The target was control of competence regulator ComK, YlbF/YmcA, from Bacillota.

Target sequence: MDINKKALELANSIKSSDEFKLMKKSKSQLDKNKNLKRQLDNYIDKKNKLYSNNRIEDASSKLVELNKEYQEFFNLPLVSSYMKSTRDFNNLMEKVYKSIEKELLK

Starting binder sequence: SEEIFAAVVLAIKRKKDPKEVRDIVRSVGRAAGASPERTEKYVSIVERALSDEDASPNEQIRIVYRRMKRAGDDVDEDEFEILLLFL

Predicted complex (target, then binder):
Amino acid sequence: MDINKKALELANSIKSSDEFKLMKKSKSQLDKNKNLKRQLDNYIDKKNKLYSNNRIEDASSKLVELNKEYQEFFNLPLVSSYMKSTRDFNNLMEKVYKSIEKELLK
Amino acid sequence: SEEIFAAVVLAIKRKKDPKEVRDIVRSVGRAAGASPERTEKYVSIVERALSDEDASPNEQIRIVYRRMKRAGDDVDEDEFEILLLFL
């Protein structure tokens, strides 16, 4: 049994999920608006820099400040829809990873 | 408060052990001006969430959020959603 073949089958199952499809659709709709795409990319870049380059104690207050700066952006309908779909997909992936981990630790 | 919750989210996502998470919560609590009593309440909430060995990182974070709200903390639901999404 080829483990790589089974991994591809799992990936295909994930791609077929409602969560993945909705996330892809929501992202596509958001990307059609160049201003929204640019703002989202800027937020993600700033967040990643905070996560990568700061102690947790320093990063936590700066992350709260960054999120307040982007509060109106997150409330925009296309952005809010994409955020919800991404959260739902991440929850699906967490369940998949947890299931694999549980079986390995038996 | 939001700063303590954000610190908990970051610590759990970076897979810090429970002792490190407690130390971080105490440090952030002092920096945010929380009383020692309030800070230790948050430490207790975090310890309870981390003790659930079957909970995923996201489940542990949700437990912390629900407990902070029950304790009367003003963690904004919009900030909770943002922190969960991008971390």

All structures and outcomes here are computed predictions of the interface, not laboratory measurements.

## Variant 1: E2Y and E79D

In the binder's first helix, E2Y replaced a glutamate resting against target V64. In helix 5, E79D shortened one that grazed target K68. The pair was predicted to weaken binding and was dropped. The complex could not be modelled reliably, leaving the cause unclear.

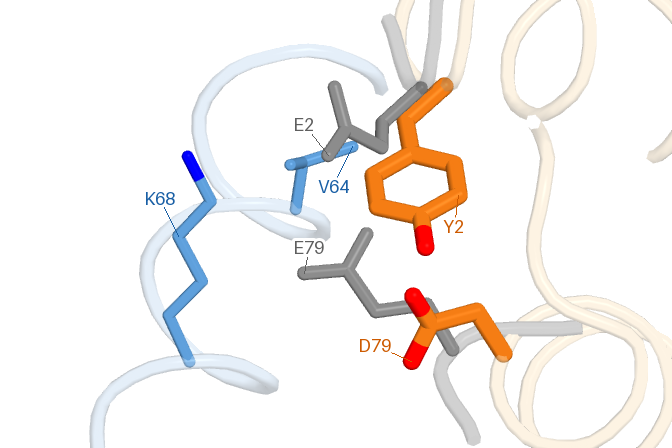
E2Y and E79D near target V64 and K68, with old side chains gray, new ones orange and target residues blue. In every panel, a dashed line is a polar contact in that particular model; some don't hold up in repeat predictions, and the text doesn't count them.

## Variant 2: I24W and N58Y

Binder I24, in helix 2, lay against target I56, while N58, in helix 4, brushed target E94. With I24W and N58Y, predicted affinity fell, and the starting design stayed. The binding geometry was uncertain, but either large ring may have crowded its site.

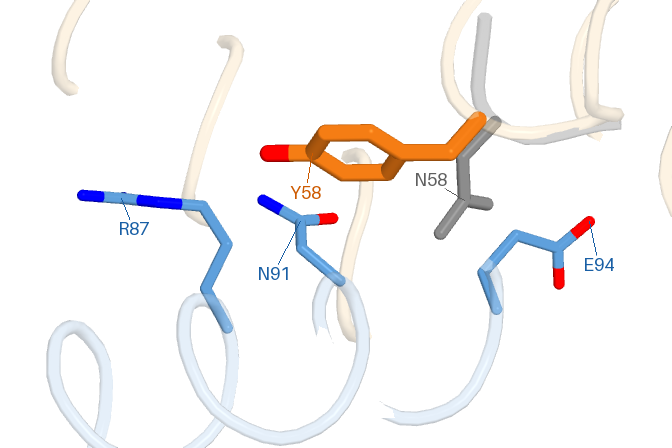
N58Y laid onto the earlier pose, with target R87, N91 and E94.

## Variant 3: R14Q and L83E

R14Q replaced a helix 1 arginine that hydrogen-bonded to the backbone of target Y51 and N54 and touched I56. L83E replaced a helix 5 leucine touching target L63. Computed binding was essentially unchanged, and neither was kept. Binder Q14 still bonded to the backbone of target Y51, and binder E83 bonded to target N67, so new polar contacts may have offset those lost.

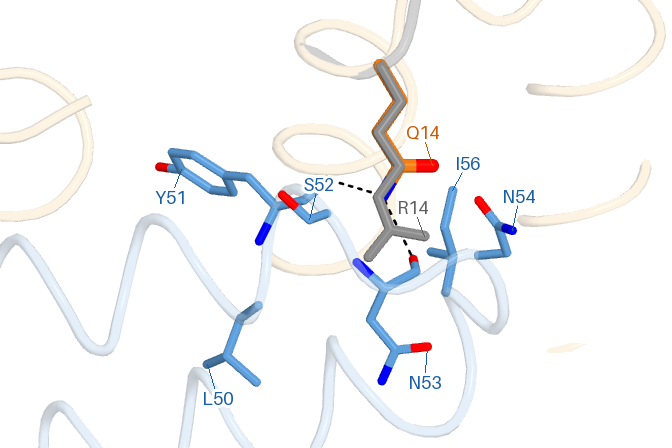
R14Q with target Y51, N53, N54 and I56, the old binder laid onto the new pose.

## Variant 4: L10E and R14K

Binder L10 sat among target Y51, I56, A59 and S60, one turn from the backbone bonds made by binder R14. Combining L10E with R14K was computed to be unfavorable, so the starting design remained. No dependable pose emerged. Burying a carboxylate in this largely nonpolar patch was a plausible cost, though lysine may have contributed.

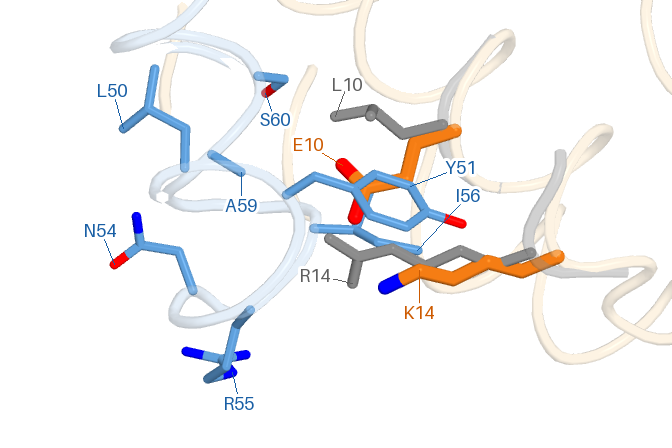
L10E and R14K laid onto the earlier pose, with target Y51, N54, I56, A59 and S60.

## Variant 5: A6T and D78K

A6T enlarged a helix 1 residue touching target S60, and D78K reversed the charge of a helix 5 residue with no stable partner. Predicted affinity rose sharply, making this the best design so far.

Binder T6 reached target L63 as well as S60. Binder K78 lay along target F74 and hydrogen-bonded to its backbone and to S80. Threonine probably filled spare room, while lysine supplied reach and a donor group that aspartate lacked. Their shares of the gain could not be separated.

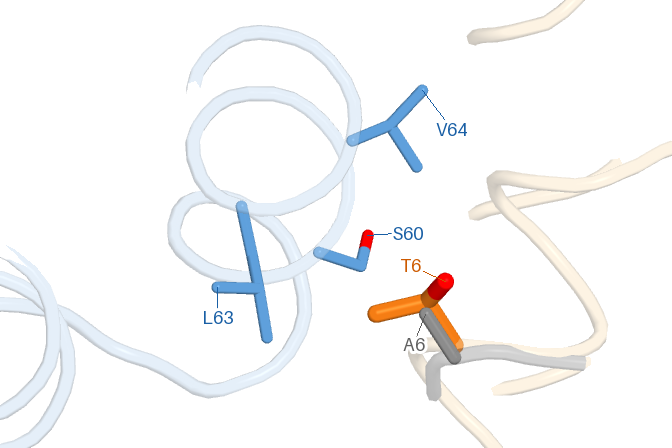
A6T with target S60, L63 and V64.

## Variant 6: E3P and F86M

E3P replaced a helix 1 residue touching target S61. F86M removed a helix 5 ring nestled among target L40, Y43, I44 and F74. The modelled interaction got much weaker, and both were discarded.

Binder M86 touched target Y43 and K47 and kept the backbone bond to K47, but lost L40, I44 and F74. Binder P3 only skimmed target S60 and V64. A flexible methionine probably filled the pocket less well than a flat ring, though proline may also have disturbed helix 1.

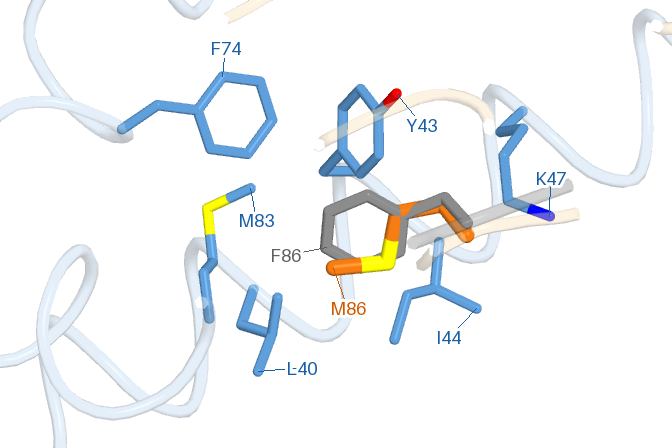
F86M with target L40, Y43, I44, K47 and F74.

## Variant 7: E2L, R14Q and S56T

This variant combined E2L, beside target V64; R14Q, where arginine hydrogen-bonded to target Y51; and S56T, at a loop serine bonded to target E94. Computed binding went down, and the best design so far stood.

Binder L2 and T56 kept the old contacts, but Q14 touched target Y51 without bonding to it. Binder E59 and R62 also lost salt bridges to target K98 and E94, respectively. These polar losses may have outweighed new bonds nearby.

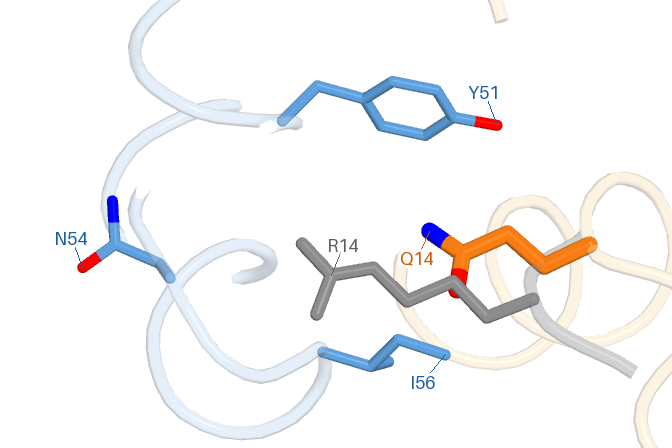
R14Q with target Y51, N54 and I56.

## Variant 8: K78I and F86M

K78I removed the binder's amine bonded to target F74 and S80, while F86M again replaced the ring beside target L40 and Y43. Together they were predicted to weaken binding greatly and were rejected. The pose was unreliable, but isoleucine cannot make lysine's side-chain hydrogen bonds, so two neighboring anchors may have loosened at once.

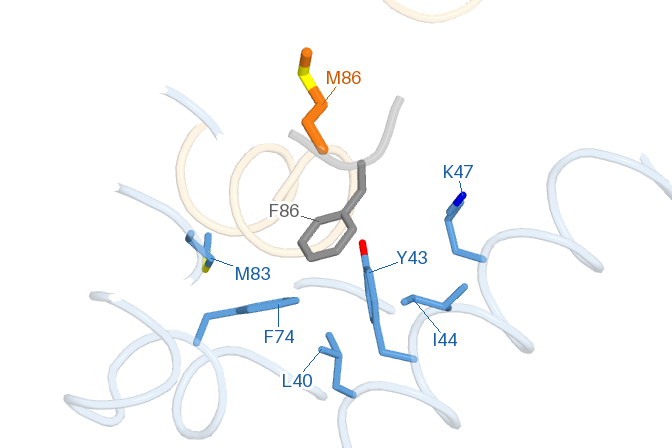
F86M laid onto the earlier pose, with target L40, Y43, I44 and F74.

## Variant 9: E2L and R14F

E2L, next to target V64, was paired with R14F, at the arginine touching target Y51 and I56. Predicted affinity fell, and neither was retained. Both new residues kept those nonpolar contacts, but binder F14 made no hydrogen bonds to target Y51. Farther away, binder K78 lost its bonds to target F74 and S80, another possible cost.

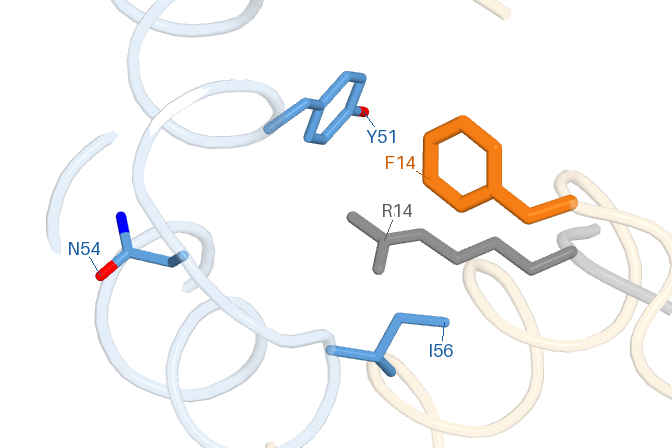
R14F with target Y51, N54 and I56.

## Variant 10: E2L, E53K and N58S

Here E2L, at target V64, accompanied E53K, at a loop position without a steady partner, and N58S, on the fringe of target E94. The set was computed to be unfavorable and was dropped.

Contacts at these positions hardly changed and did not explain the result, though binder R62 lost its bonds to target N91 and E94. Every variant containing E2L had fared worse, suggesting a preference for glutamate, but that replacement was never tested alone.

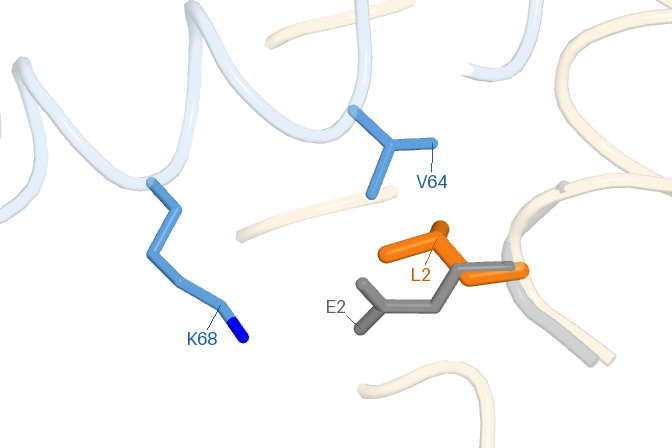
E2L with target V64 and K68.

## Variant 11: L10I and L87A

L10I reshaped the binder's contact with target Y51, I56, A59 and S60. L87A trimmed its last residue, which touched target K47, Y51 and L63. The modelled interaction got stronger, and both were carried forward.

Binder I10 kept target Y51 and I56 and exchanged A59 and S60 for L63, while binder A87 made only glancing contact. Binder F86 regained target M83 but lost I44. The smaller terminus may have let isoleucine settle toward target L63, improving the fit without adding bulk.

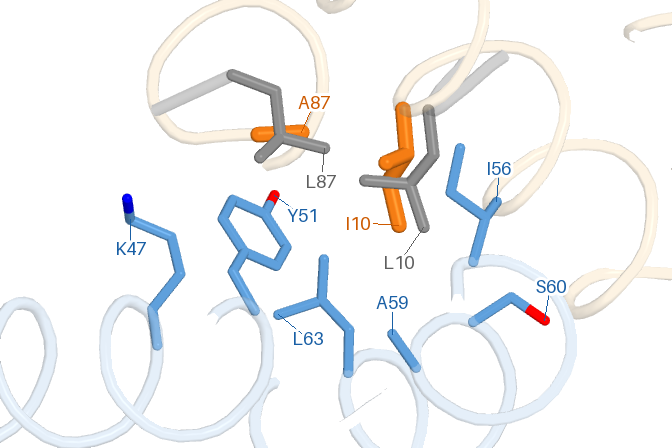
L10I and L87A with target K47, Y51, I56 and L63.

## Variant 12: E59Y and K78S

E59Y replaced a helix 4 glutamate that paired with target K98 but also lay near the like-charged E94. K78S shortened the lysine reaching target F74, N75 and S80. Computed binding went down steeply, and the variant was set aside. Its placement was uncertain. Serine probably could not span lysine's distance, although the lost salt bridge could also have mattered.

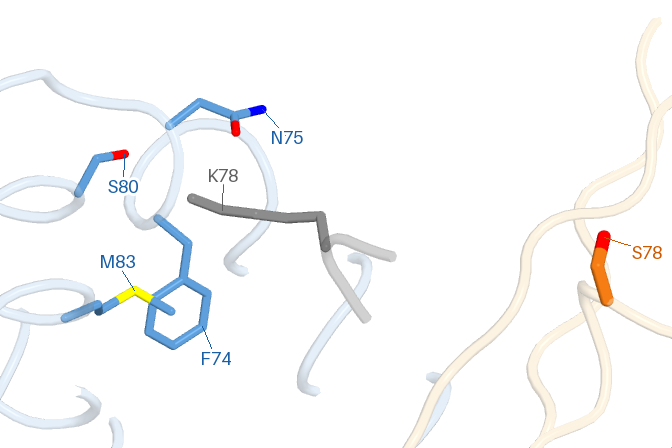
K78S laid onto the earlier pose, with target F74, N75 and S80.

## Variant 13: E53D, N58S and L85V

Three binder side chains shrank: E53D at the unengaged loop position, N58S at the edge of target E94, and L85V against target M83 and T86. The combination was predicted to strengthen binding and became the best design so far.

Binder D53 made a backbone hydrogen bond with target K98. Binder S58 bonded to target E94 through both backbone and side chain, and V85 touched target T86 and R87. Shorter side chains may have allowed a closer approach, despite the loss of binder E59's salt bridge. N58S had formed no such bonds in variant 10, so its effect seemed to depend on context.

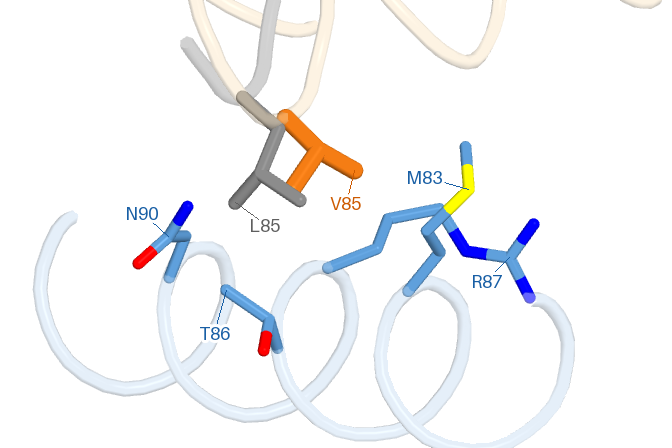
L85V with target M83, T86 and R87.

## Variant 14: A7V, E81Y and I82F

A7V enlarged a binder residue grazing target I56 and S60, and E81Y one grazing target M83. I82F put a ring where isoleucine met target N67, F74 and M83. Predicted affinity fell sharply, and none was kept. Without a trustworthy pose, overcrowding was only a plausible explanation.

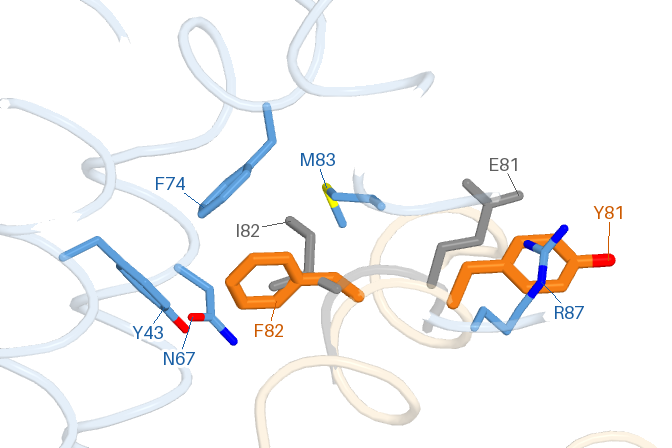
I82F and E81Y with target N67, F74 and M83.

## Variant 15: A31K and E79M

A31K replaced a helix 2 alanine with no lasting target contact, and E79M a glutamate that only brushed target V64. Computed binding went up, and both were adopted.

Binder K31 formed a salt bridge with target D58, and binder M79 stretched across target V64, N67 and K68. Lysine likely added a complementary charge at the rim, while methionine suited the valine and the nonpolar stem of the target's lysine.

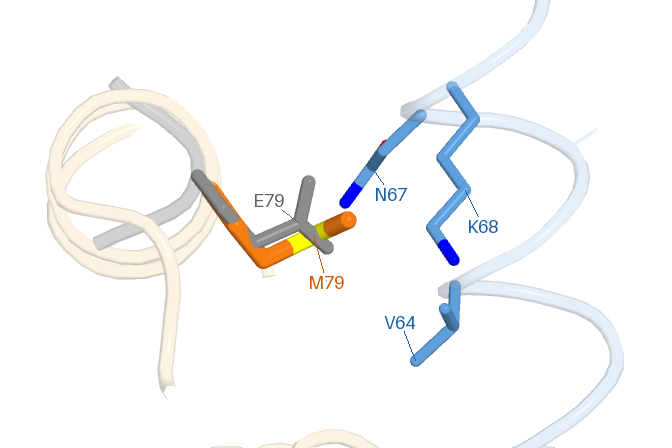
E79M with target V64, N67 and K68.

## Variant 16: D76T and I82T

D76T altered a binder loop residue without a regular partner, and I82T made the contact with target N67, F74 and M83 smaller and more polar. The pair was computed to be highly unfavorable and was discarded.

The binder adopted a different pose, with T82 against target M23 and F89, and T76 skimming target R87 and N90. Losing isoleucine's nonpolar surface may have undermined the original site.

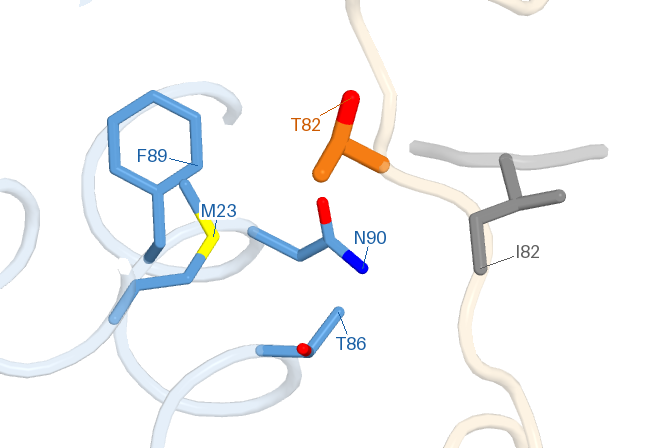
I82T with target M23 and F89, the old binder laid onto the new pose.

## What the predictions favor

Variant 15 was the best overall, with a confidently modelled interface and much stronger predicted binding than the start. It carried A6T, L10I, A31K, E53D, N58S, D78K, E79M, L85V and L87A.

Final binder sequence: SEEIFTAVVIAIKRKKDPKEVRDIVRSVGRKAGASPERTEKYVSIVERALSDDDASPSEQIRIVYRRMKRAGDDVDEKMFEILLVFA

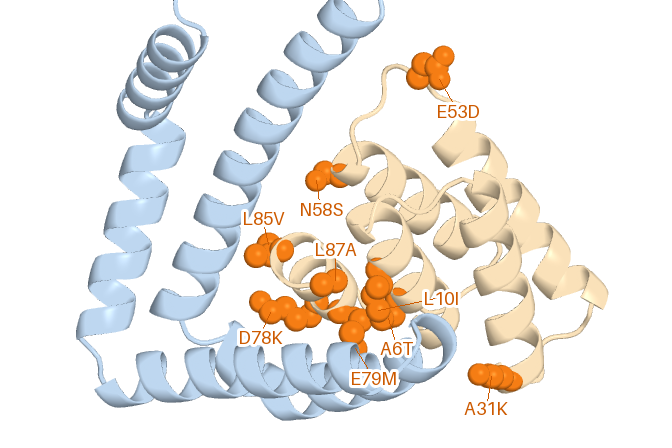
The final complex, with the target pale blue, the binder pale orange and side chains that differ from the start as orange spheres.

Replacements always came in groups, so these preferences are inferences. On binder helix 5, the predictions favored phenylalanine at 86 for the pocket of target L40, Y43, F74 and M83, isoleucine at 82 beside it, and a long donor, lysine, at 78 to reach the backbone of target F74. Methionine at 79 covered target V64, while compact residues suited 85 and 87.

On binder helix 1, they favored threonine at 6 and isoleucine at 10 against the patch around target Y51, I56 and L63. Arginine stayed at 14, although glutamine was tolerated in one pairing. At the rim, they favored complementary polar groups: binder E2 with target K68, K31 with target D58, S58 with target E94, and loop residues D53 and D54 with target K98 and K102.

The predictions argued against replacing binder K78, I82 or F86, putting a charge at 10, making position 2 hydrophobic, or adding large rings at 24, 58, 59 or 81.